The surface this nanobody covers on its target, a bacterial ACT domain-containing protein, is made of two helices with adjoining loops and a short stretch of strand. Small and greasy side chains lie among charged ones.

Target sequence: MYYKINRVDYFYTTVKDQPGEAYKLLSALADLGVNLLAFNAIPLGAAGAQMSLFPEDPSLLTSIAKQAGIPLEGPNPALLIQGDDKIGVLAEIHEKLYAADINVYSANCVTTGKGTFGYLVYLRPDEYDKALSALGI

Starting nanobody: EVQLVESGGGLVQPGGSLRLSCTASGMIFNILAMGWYRQAPGNQRELAATILKRGIAMYADSVKGRFTISRDKNTVYLQMNSLKPEDTAVYYCHLMTRDLSGKLLPYWGQGTQVTVSS

Folding the sequences together gives this model.
């Protein structure tokens, strides 16, 4: 297996859908000593933008958010898959999940540009163990 | 010693407005967050609004659109409009900072009563 698979937790919060709001949140989390493995922002129209936060240390994030007054929803499970960026690696991963009848809720993959990749796969909580089995963990 | 002094609470009719203020004084190294929590009788203290160092304001769902938080230096304000009986609570000023060792420390005010009643 040329990739590592880690169980990670993510949390989400909603910010105003205005210029600079994501920057302000990310900068504030950095000021508070929070490091993220990943994040994404999804516009929700009039309801704002949903920020999904994937902390390196989930317990630290939840403690700091509670103390600073940052409303968070979570924890929610996801998979972080990292390894060598070989042709067809994503197709192989999805083939295994498809064969196990697992509905990938959302997924994001990025390359480092140096021959490795990071792949974030969002799952429903009740499909987490099935997904890990399908991937041979 | 860090001190938080709240003001602006009181009795108001439903639909009315109040403006809370809180000034932080003492040796404050770096303000990371200031905000307001509230506690109704029989309930746990819950977030109402916070404003972080970089100026992002965040609100509990129950107050979005009615409350506005702002900060000027060491003073935080909460403008509360369209007040409802369910907003009745003691409102506590909150400050998050770091001590000299870099440890995150919360500070709390003594609370100011807000009562929304006919």
């Amino acid at each position: 297996m040329y990739y590592k698979i880690n169980r990670v937790d993510y949390f989400y919060t909603t910010v105003k859908d205005q210029p600079g709001e994501a920057y302000k949140l990310l900068s504030a989390l950095a000021d508070l000593g929070v490091n993220l493995l990943a994040f994404n922002a999804i516009p929700l129209g009039a309801a704002g933008a949903q920020m999904s936060l994937f902390p390196e240390d989930p317990s630290l994030l939840t403690s700091i958010a509670k103390q600073a007054g940052i409303p968070l929803e979570g924890p929610n499970p996801a998979l972080l898959i990292q390894g060598d960026d070989k042709i067809g690696v994503l197709a192989e991963i999805h083939e295994k999940l498809y064969a196990a009848d697992i509905n990938v809720y959302s997924a994001n993959c990025v390359t480092t540009g140096k021959g490795t990749f990071g792949y974030l796969v969002y799952l429903r909580p009740d499909e987490y163990d099935k997904a890990l089995s399908a991937l041979g963990i | 010693e860090v001190q938080l002094v709240e003001s602006g609470g009181g009795l108001v009719q439903p639909g009315g407005s109040l403006r809370l203020s809180c000034t932080a004084s003492g040796m404050i190294f770096n303000i990371l967050a200031m905000g307001w929590y509230r506690q109704a009788p029989g309930n746990q203290r819950e977030l109402a609004a916070t404003i972080l160092k970089r100026g992002i304001a965040m609100y509990a769902d129950s107050v979005k659109g009615r409350f506005t938080i702002s900060r000027d230096k060491n003073t935080v304000y909460l403008q509360m409009n369209s007040l409802k009986p369910e907003d009745t609570a003691v409102y506590y000023c909150h400050l998050m900072t770091r001590d000299l060792s870099g440890k995150l420390l919360p500070y709390w005010g003594q609370g100011t009563q807000v009562t929304v009643s006919s």

All structures and binding effects here are inferred by computation, not measured. Numbering runs sequentially along each chain, without an antibody scheme. Each step mutates the parent, meaning the best binder so far.

If Met96→Leu were made, would binding suffer? No, it is predicted to improve greatly. In CDR3, methionine touches the target's Gln67, while leucine also reaches Ala68, a contact the binder's His94 gives up. The compact, branched side chain probably fits this helix better. This design becomes the parent.

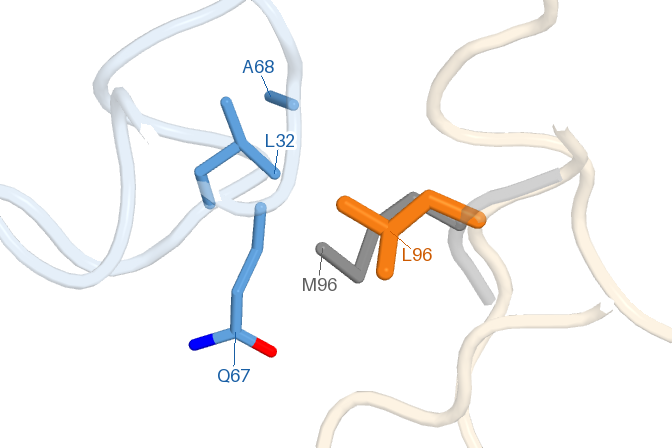
Met96→Leu, old side chain gray and new orange, with the target's Leu32, Gln67 and Ala68 in blue. These views use one predicted model apiece and draw its polar contacts as dashes; the description keeps to bonds found in a majority of the models.

Is Arg54→Leu + Ala57→Glu + Pro106→Asp worth making? Probably not; predicted binding falls. In CDR2, position 54 loses its salt bridge to target Asp31, while Glu57 gains one to target Lys16. In CDR3, Asp106 hydrogen-bonds to target Gln67. New polar contacts evidently do not guarantee a net gain, and the parent stays.

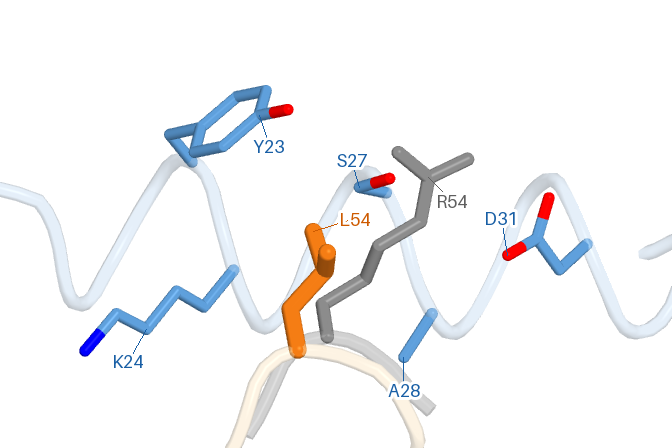
Arg54→Leu beside the target's Tyr23, Lys24, Ser27, Ala28 and Asp31.

Weaker or stronger: the binder with Leu52→Phe? Weaker, by prediction. The CDR2 ring adds the target's Leu32 and Ala68 to existing contacts with Ala28 and Ile70, but binder Arg54 loses touch with target Lys24 and Ala28. The bulk may disturb its neighbours in this parent.

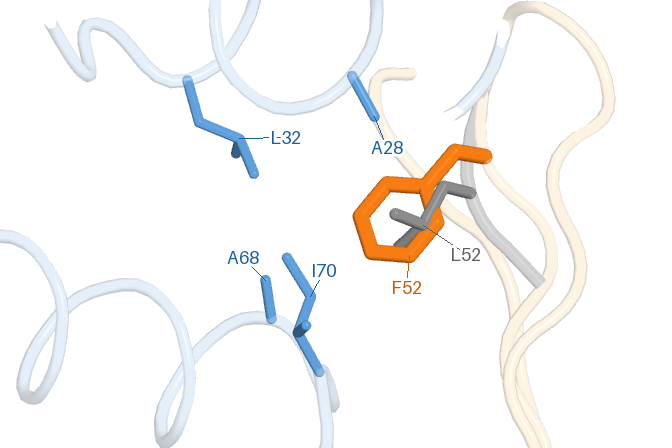
Leu52→Phe among the target's Ala28, Leu32, Ala68 and Ile70.

Would Leu52→Phe + Ile56→Leu + Pro106→Asp hurt binding? No, modelled binding improves. Phe52 adds a contact with target Ala68, Leu56 in CDR2 keeps target Lys24 and Leu25 but leaves Val15, and Asp106 only grazes target Gln67. Since Phe52 alone is unfavourable, its companions appear to make the difference. All three enter the parent.

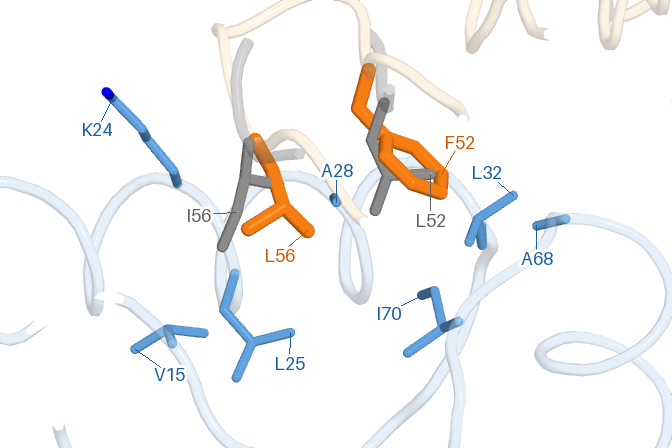
Ile56→Leu and Leu52→Phe with the target's Val15, Lys24, Leu25, Ala28, Ala68 and Ile70.

Is there value in Phe52→Tyr + Ser101→Gly + Leu104→Val? Probably not; binding is expected to drop. Tyr52 hydrogen-bonds to the target backbone at Ala68 and Gly69, but framework Tyr37 loses its own bond to Gly69. In CDR3, position 101 stays off the target and Val104 still meets target Ile64. The new hydroxyl may merely trade one interaction for another.

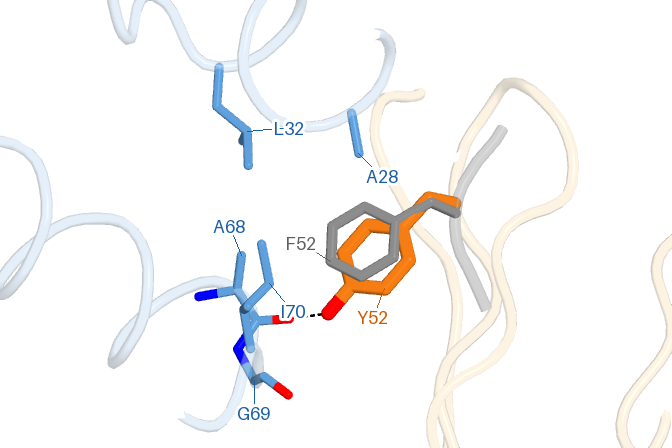
Phe52→Tyr near the target's Ala28, Ala68, Gly69 and Ile70.

Does Leu32→Asn + Thr50→Trp + Leu56→Tyr weaken or strengthen binding? It is predicted to weaken it greatly. Asn32 in CDR1 bonds to the backbone of target Asp31, Trp50 in CDR2 leaves target Gly69 for Leu32 and Ile64, and Tyr56 exchanges target Leu25 for Ala28. The binder shifts, losing framework contacts with target Gly69 and Pro71, perhaps to accommodate the two large rings.

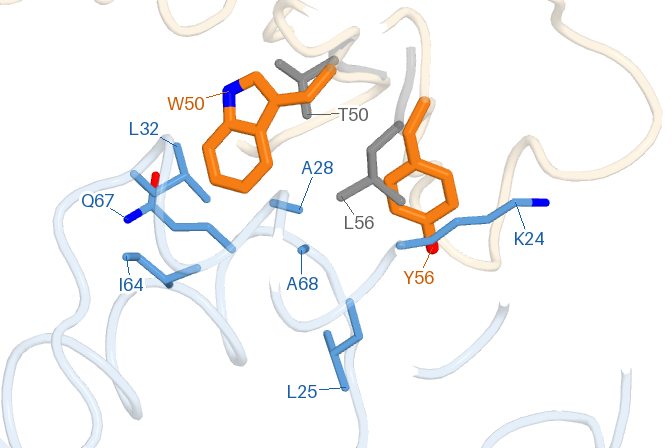
Leu56→Tyr and Thr50→Trp, with the old binder overlaid on the new pose, near the target's Lys24, Leu25, Ala28, Leu32 and Ile64.

If Arg54→Phe + Met58→Val + Leu96→Trp were made, would binding suffer? Yes, badly, in the prediction. Phe54 cannot keep the salt bridge to target Asp31, Val58 in CDR2 trades target Thr13 and Pro71 for Gly69 and Ile70, and Trp96 adds target Leu32. Some framework contacts with the target's Gly69–Pro71 loop also vanish, though no single mutation can be blamed.

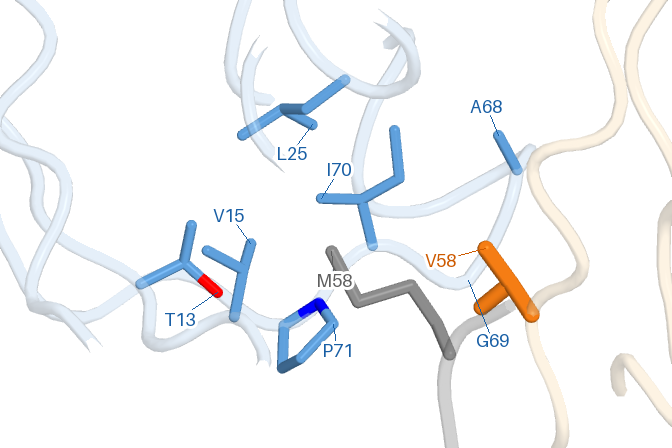
Met58→Val beside the target's Thr13, Gly69, Ile70 and Pro71.

Would Leu32→Phe + Gly55→Leu + Leu56→Phe pay off? Probably not; computed binding falls steeply. Phe32 rests against the target's Asp31 and Leu32, Phe56 adds target Val15, and Leu55 finds no lasting partner. Binder Arg98 loses its bond to the backbone of target Asp31. Crowding, or losing a flexible CDR2 glycine, may outweigh the added contact.

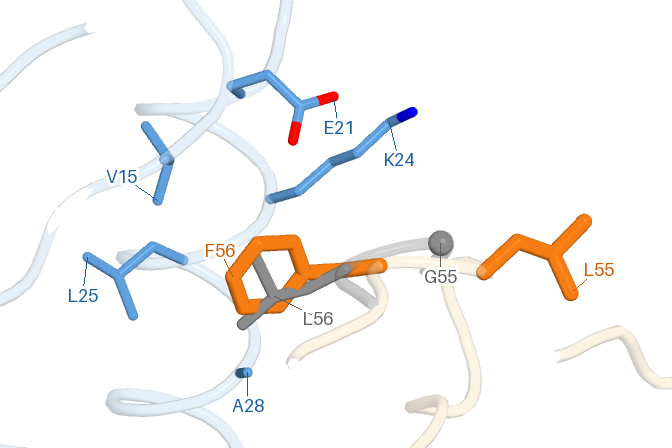
Leu56→Phe and Gly55→Leu near the target's Val15, Lys24 and Leu25.

Weaker or stronger with Phe52→Leu + Gly55→Pro + Tyr59→Arg? Weaker, as modelled. Leu52 keeps the ring's partners, and Pro55, like glycine, only brushes target Lys24. Arg59 in CDR2, however, brings positive charge close to target Lys16. Repulsion is a plausible cause, as is proline's rigidity.

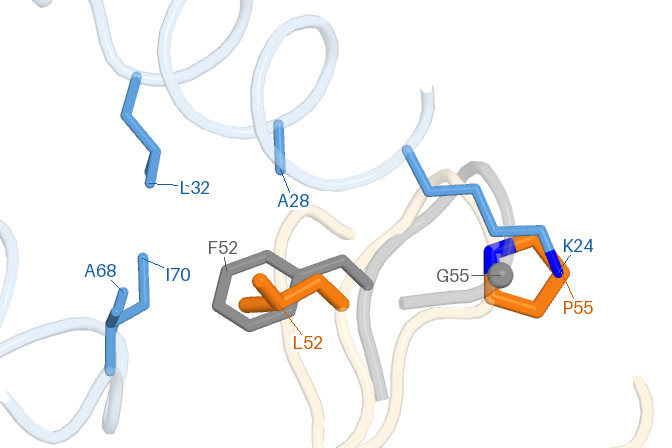
Phe52→Leu and Gly55→Pro with the target's Lys24, Ala28, Ala68 and Ile70.

Would Leu56→Ile harm binding? Yes, a large loss is predicted. Leucine lies against the target's Lys24 and Leu25, whereas the variant cannot be placed reliably, leaving its contacts unknown. This single change shows that leucine matters in this parent. Isoleucine branches nearer the backbone and may fit poorly alongside binder Phe52.

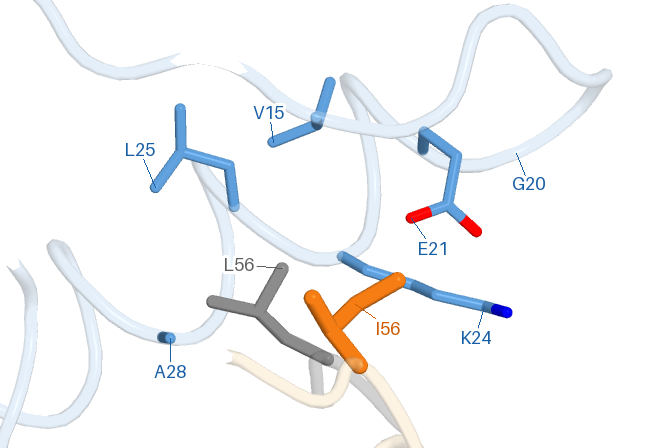
Leu56→Ile, overlaid on the parent's pose, near the target's Val15, Lys24 and Leu25.

Is Thr50→Ser + Phe52→Tyr + Leu56→Ile worthwhile? Probably not; predicted binding drops sharply. The parent's CDR2 residues touch both target helices and the Gly69 loop, but this variant has no dependable placement to compare. Ile56 could account for the loss, given the previous step.

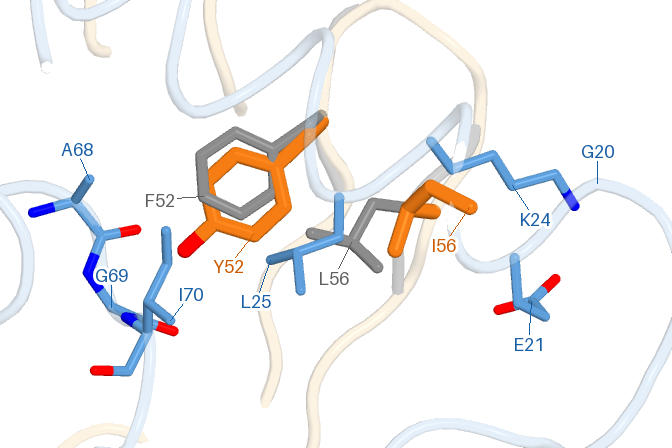
Phe52→Tyr and Leu56→Ile, overlaid on the parent's pose, with the target's Lys24, Leu25, Ala68 and Ile70.

Is binding weaker or stronger with Arg54→Leu? Neither; the prediction is about level. Leucine keeps contact with target Tyr23 but gives up the Asp31 salt bridge, while binder Tyr37 and Thr50 gain bonds to the target backbone. The bridge appears replaceable, but the parent retains arginine.

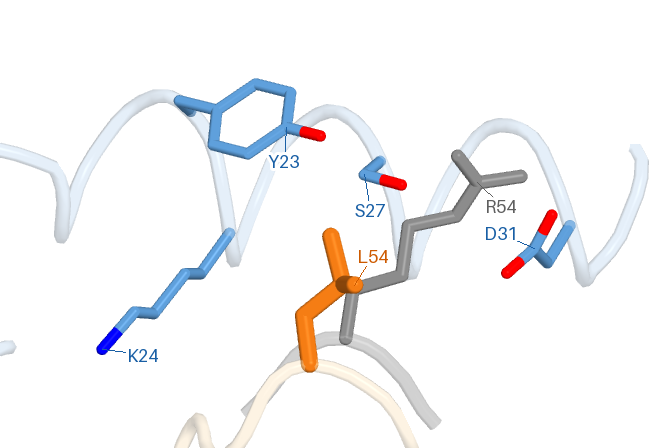
Arg54→Leu beside the target's Tyr23, Lys24, Ser27 and Asp31.

If Thr50→Val were made, would binding suffer? No, it is expected to hold roughly steady. Threonine sits against target Gly69, while the similarly sized valine only skims Ala68 and Gly69. The hydroxyl seems dispensable. Framework Tyr37 and Leu47 lose contacts with target Gly69 and Pro71 here too, so those losses alone hardly explain earlier setbacks. The parent is unchanged.

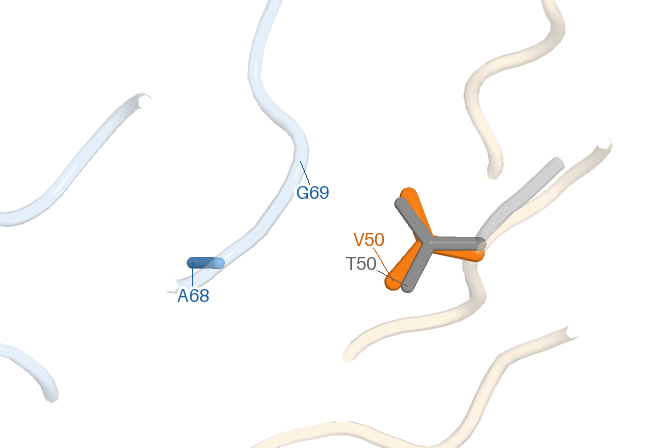
Thr50→Val next to the target's Ala68 and Gly69.

Is Phe29→Tyr + Ala57→Glu + Leu100→Arg worth making? Probably, yes; a gain is predicted. Where alanine has no stable partner, Glu57 forms a salt bridge with target Lys16. Positions 29 in CDR1 and 100 in CDR3 make no lasting target contact before or after. The charge pair is the likeliest explanation, though it is not isolated. All three join the parent.

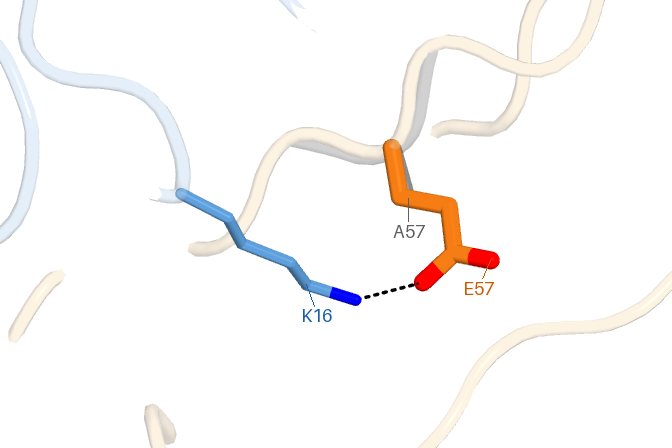
Ala57→Glu with the target's Lys16.

Weaker or stronger with Phe52→Leu + Leu56→Ile + Leu96→Met? Much weaker, by prediction. These restored starting residues keep the same target partners, and Met96 even adds target Leu32. The contacts do not explain the loss, although it agrees with the single mutations at 56 and 96.

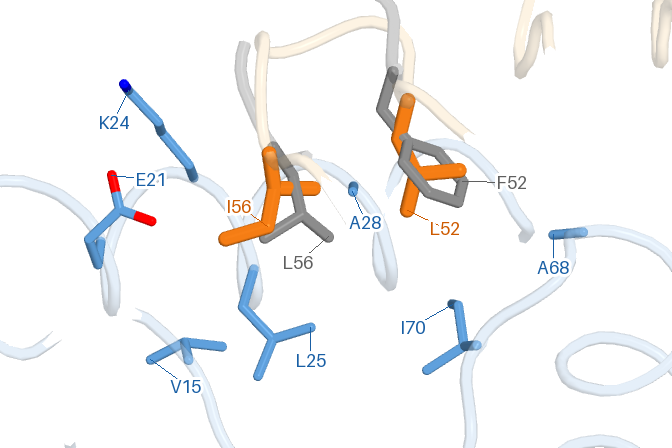
Leu56→Ile and Phe52→Leu among the target's Lys24, Leu25, Ala28, Ala68 and Ile70.

Would Leu56→Ser + Leu96→Ile + Asp106→Thr hurt binding? Yes, severely, as computed. Ser56 bonds to the backbone of target Lys24 but loses Leu25, Ile96 adds target Leu32, and Thr106 bonds to target Gln67. Binder Glu57 loses its salt bridge. The new hydrogen bonds seem a poor substitute for hydrophobic fit and charge pairing.

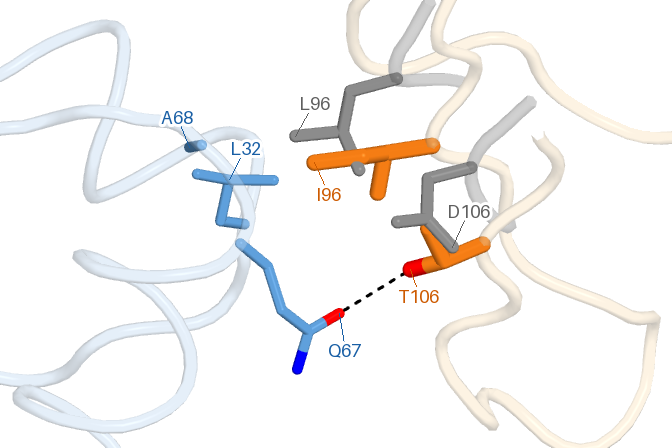
Leu96→Ile and Asp106→Thr near the target's Leu32, Gln67 and Ala68.

Would Tyr29→Phe + Leu56→Val + Leu104→Val pay off? Probably not; a large fall is predicted. Position 29 stays clear of the target and Val104 keeps target Ile64, but Val56 trades target Leu25 for Tyr23, and binder Glu57 parts from target Lys16. A shorter side chain at 56 may seat CDR2 differently. The parent stands.

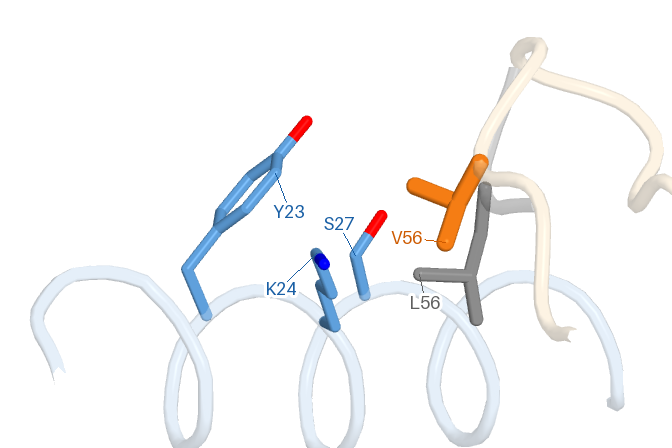
Leu56→Val, with the old binder overlaid on the new pose, beside the target's Tyr23, Lys24 and Ser27.

The best design overall carries Phe29→Tyr + Leu52→Phe + Ile56→Leu + Ala57→Glu + Met96→Leu + Leu100→Arg + Pro106→Asp. It is predicted to bind far better than the start, with a confidently modelled interface.

Final sequence: EVQLVESGGGLVQPGGSLRLSCTASGMIYNILAMGWYRQAPGNQRELAATIFKRGLEMYADSVKGRFTISRDKNTVYLQMNSLKPEDTAVYYCHLLTRDRSGKLLDYWGQGTQVTVSS

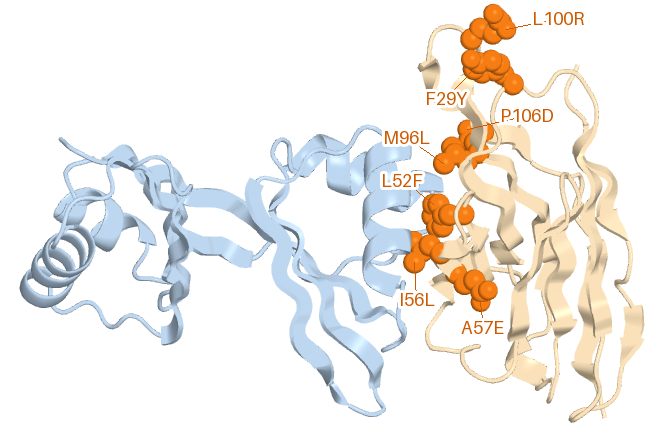
The final complex, with the target pale blue, the binder pale orange and side chains that differ from the start as orange spheres.

For this target, the predictions favour well-fitted hydrophobic side chains against both helices. The clearest preferences are binder Leu56 on target Lys24 and Leu25, and binder Leu96 on target Gln67 and Ala68. Binder Phe52 spans target Ala28, Ala68 and Ile70, but features in a gain only when accompanied by Leu56 and Asp106. Around these, binder Tyr37, Leu47, Met58 and a small residue at 50 cover the target's Gly69–Pro71 loop, while binder Leu104 meets target Ile64 and binder Arg98 bonds to the target backbone.

At the edge, the predictions lean towards an acidic residue at binder position 57 and away from positive charge near target Lys16, whereas binder position 54 accepts arginine or leucine. They disfavour the combinations that put bulky rings at binder positions 50, 56 or 96 or replace Gly55, and above all those that give up Leu56, even for a residue as similar as isoleucine.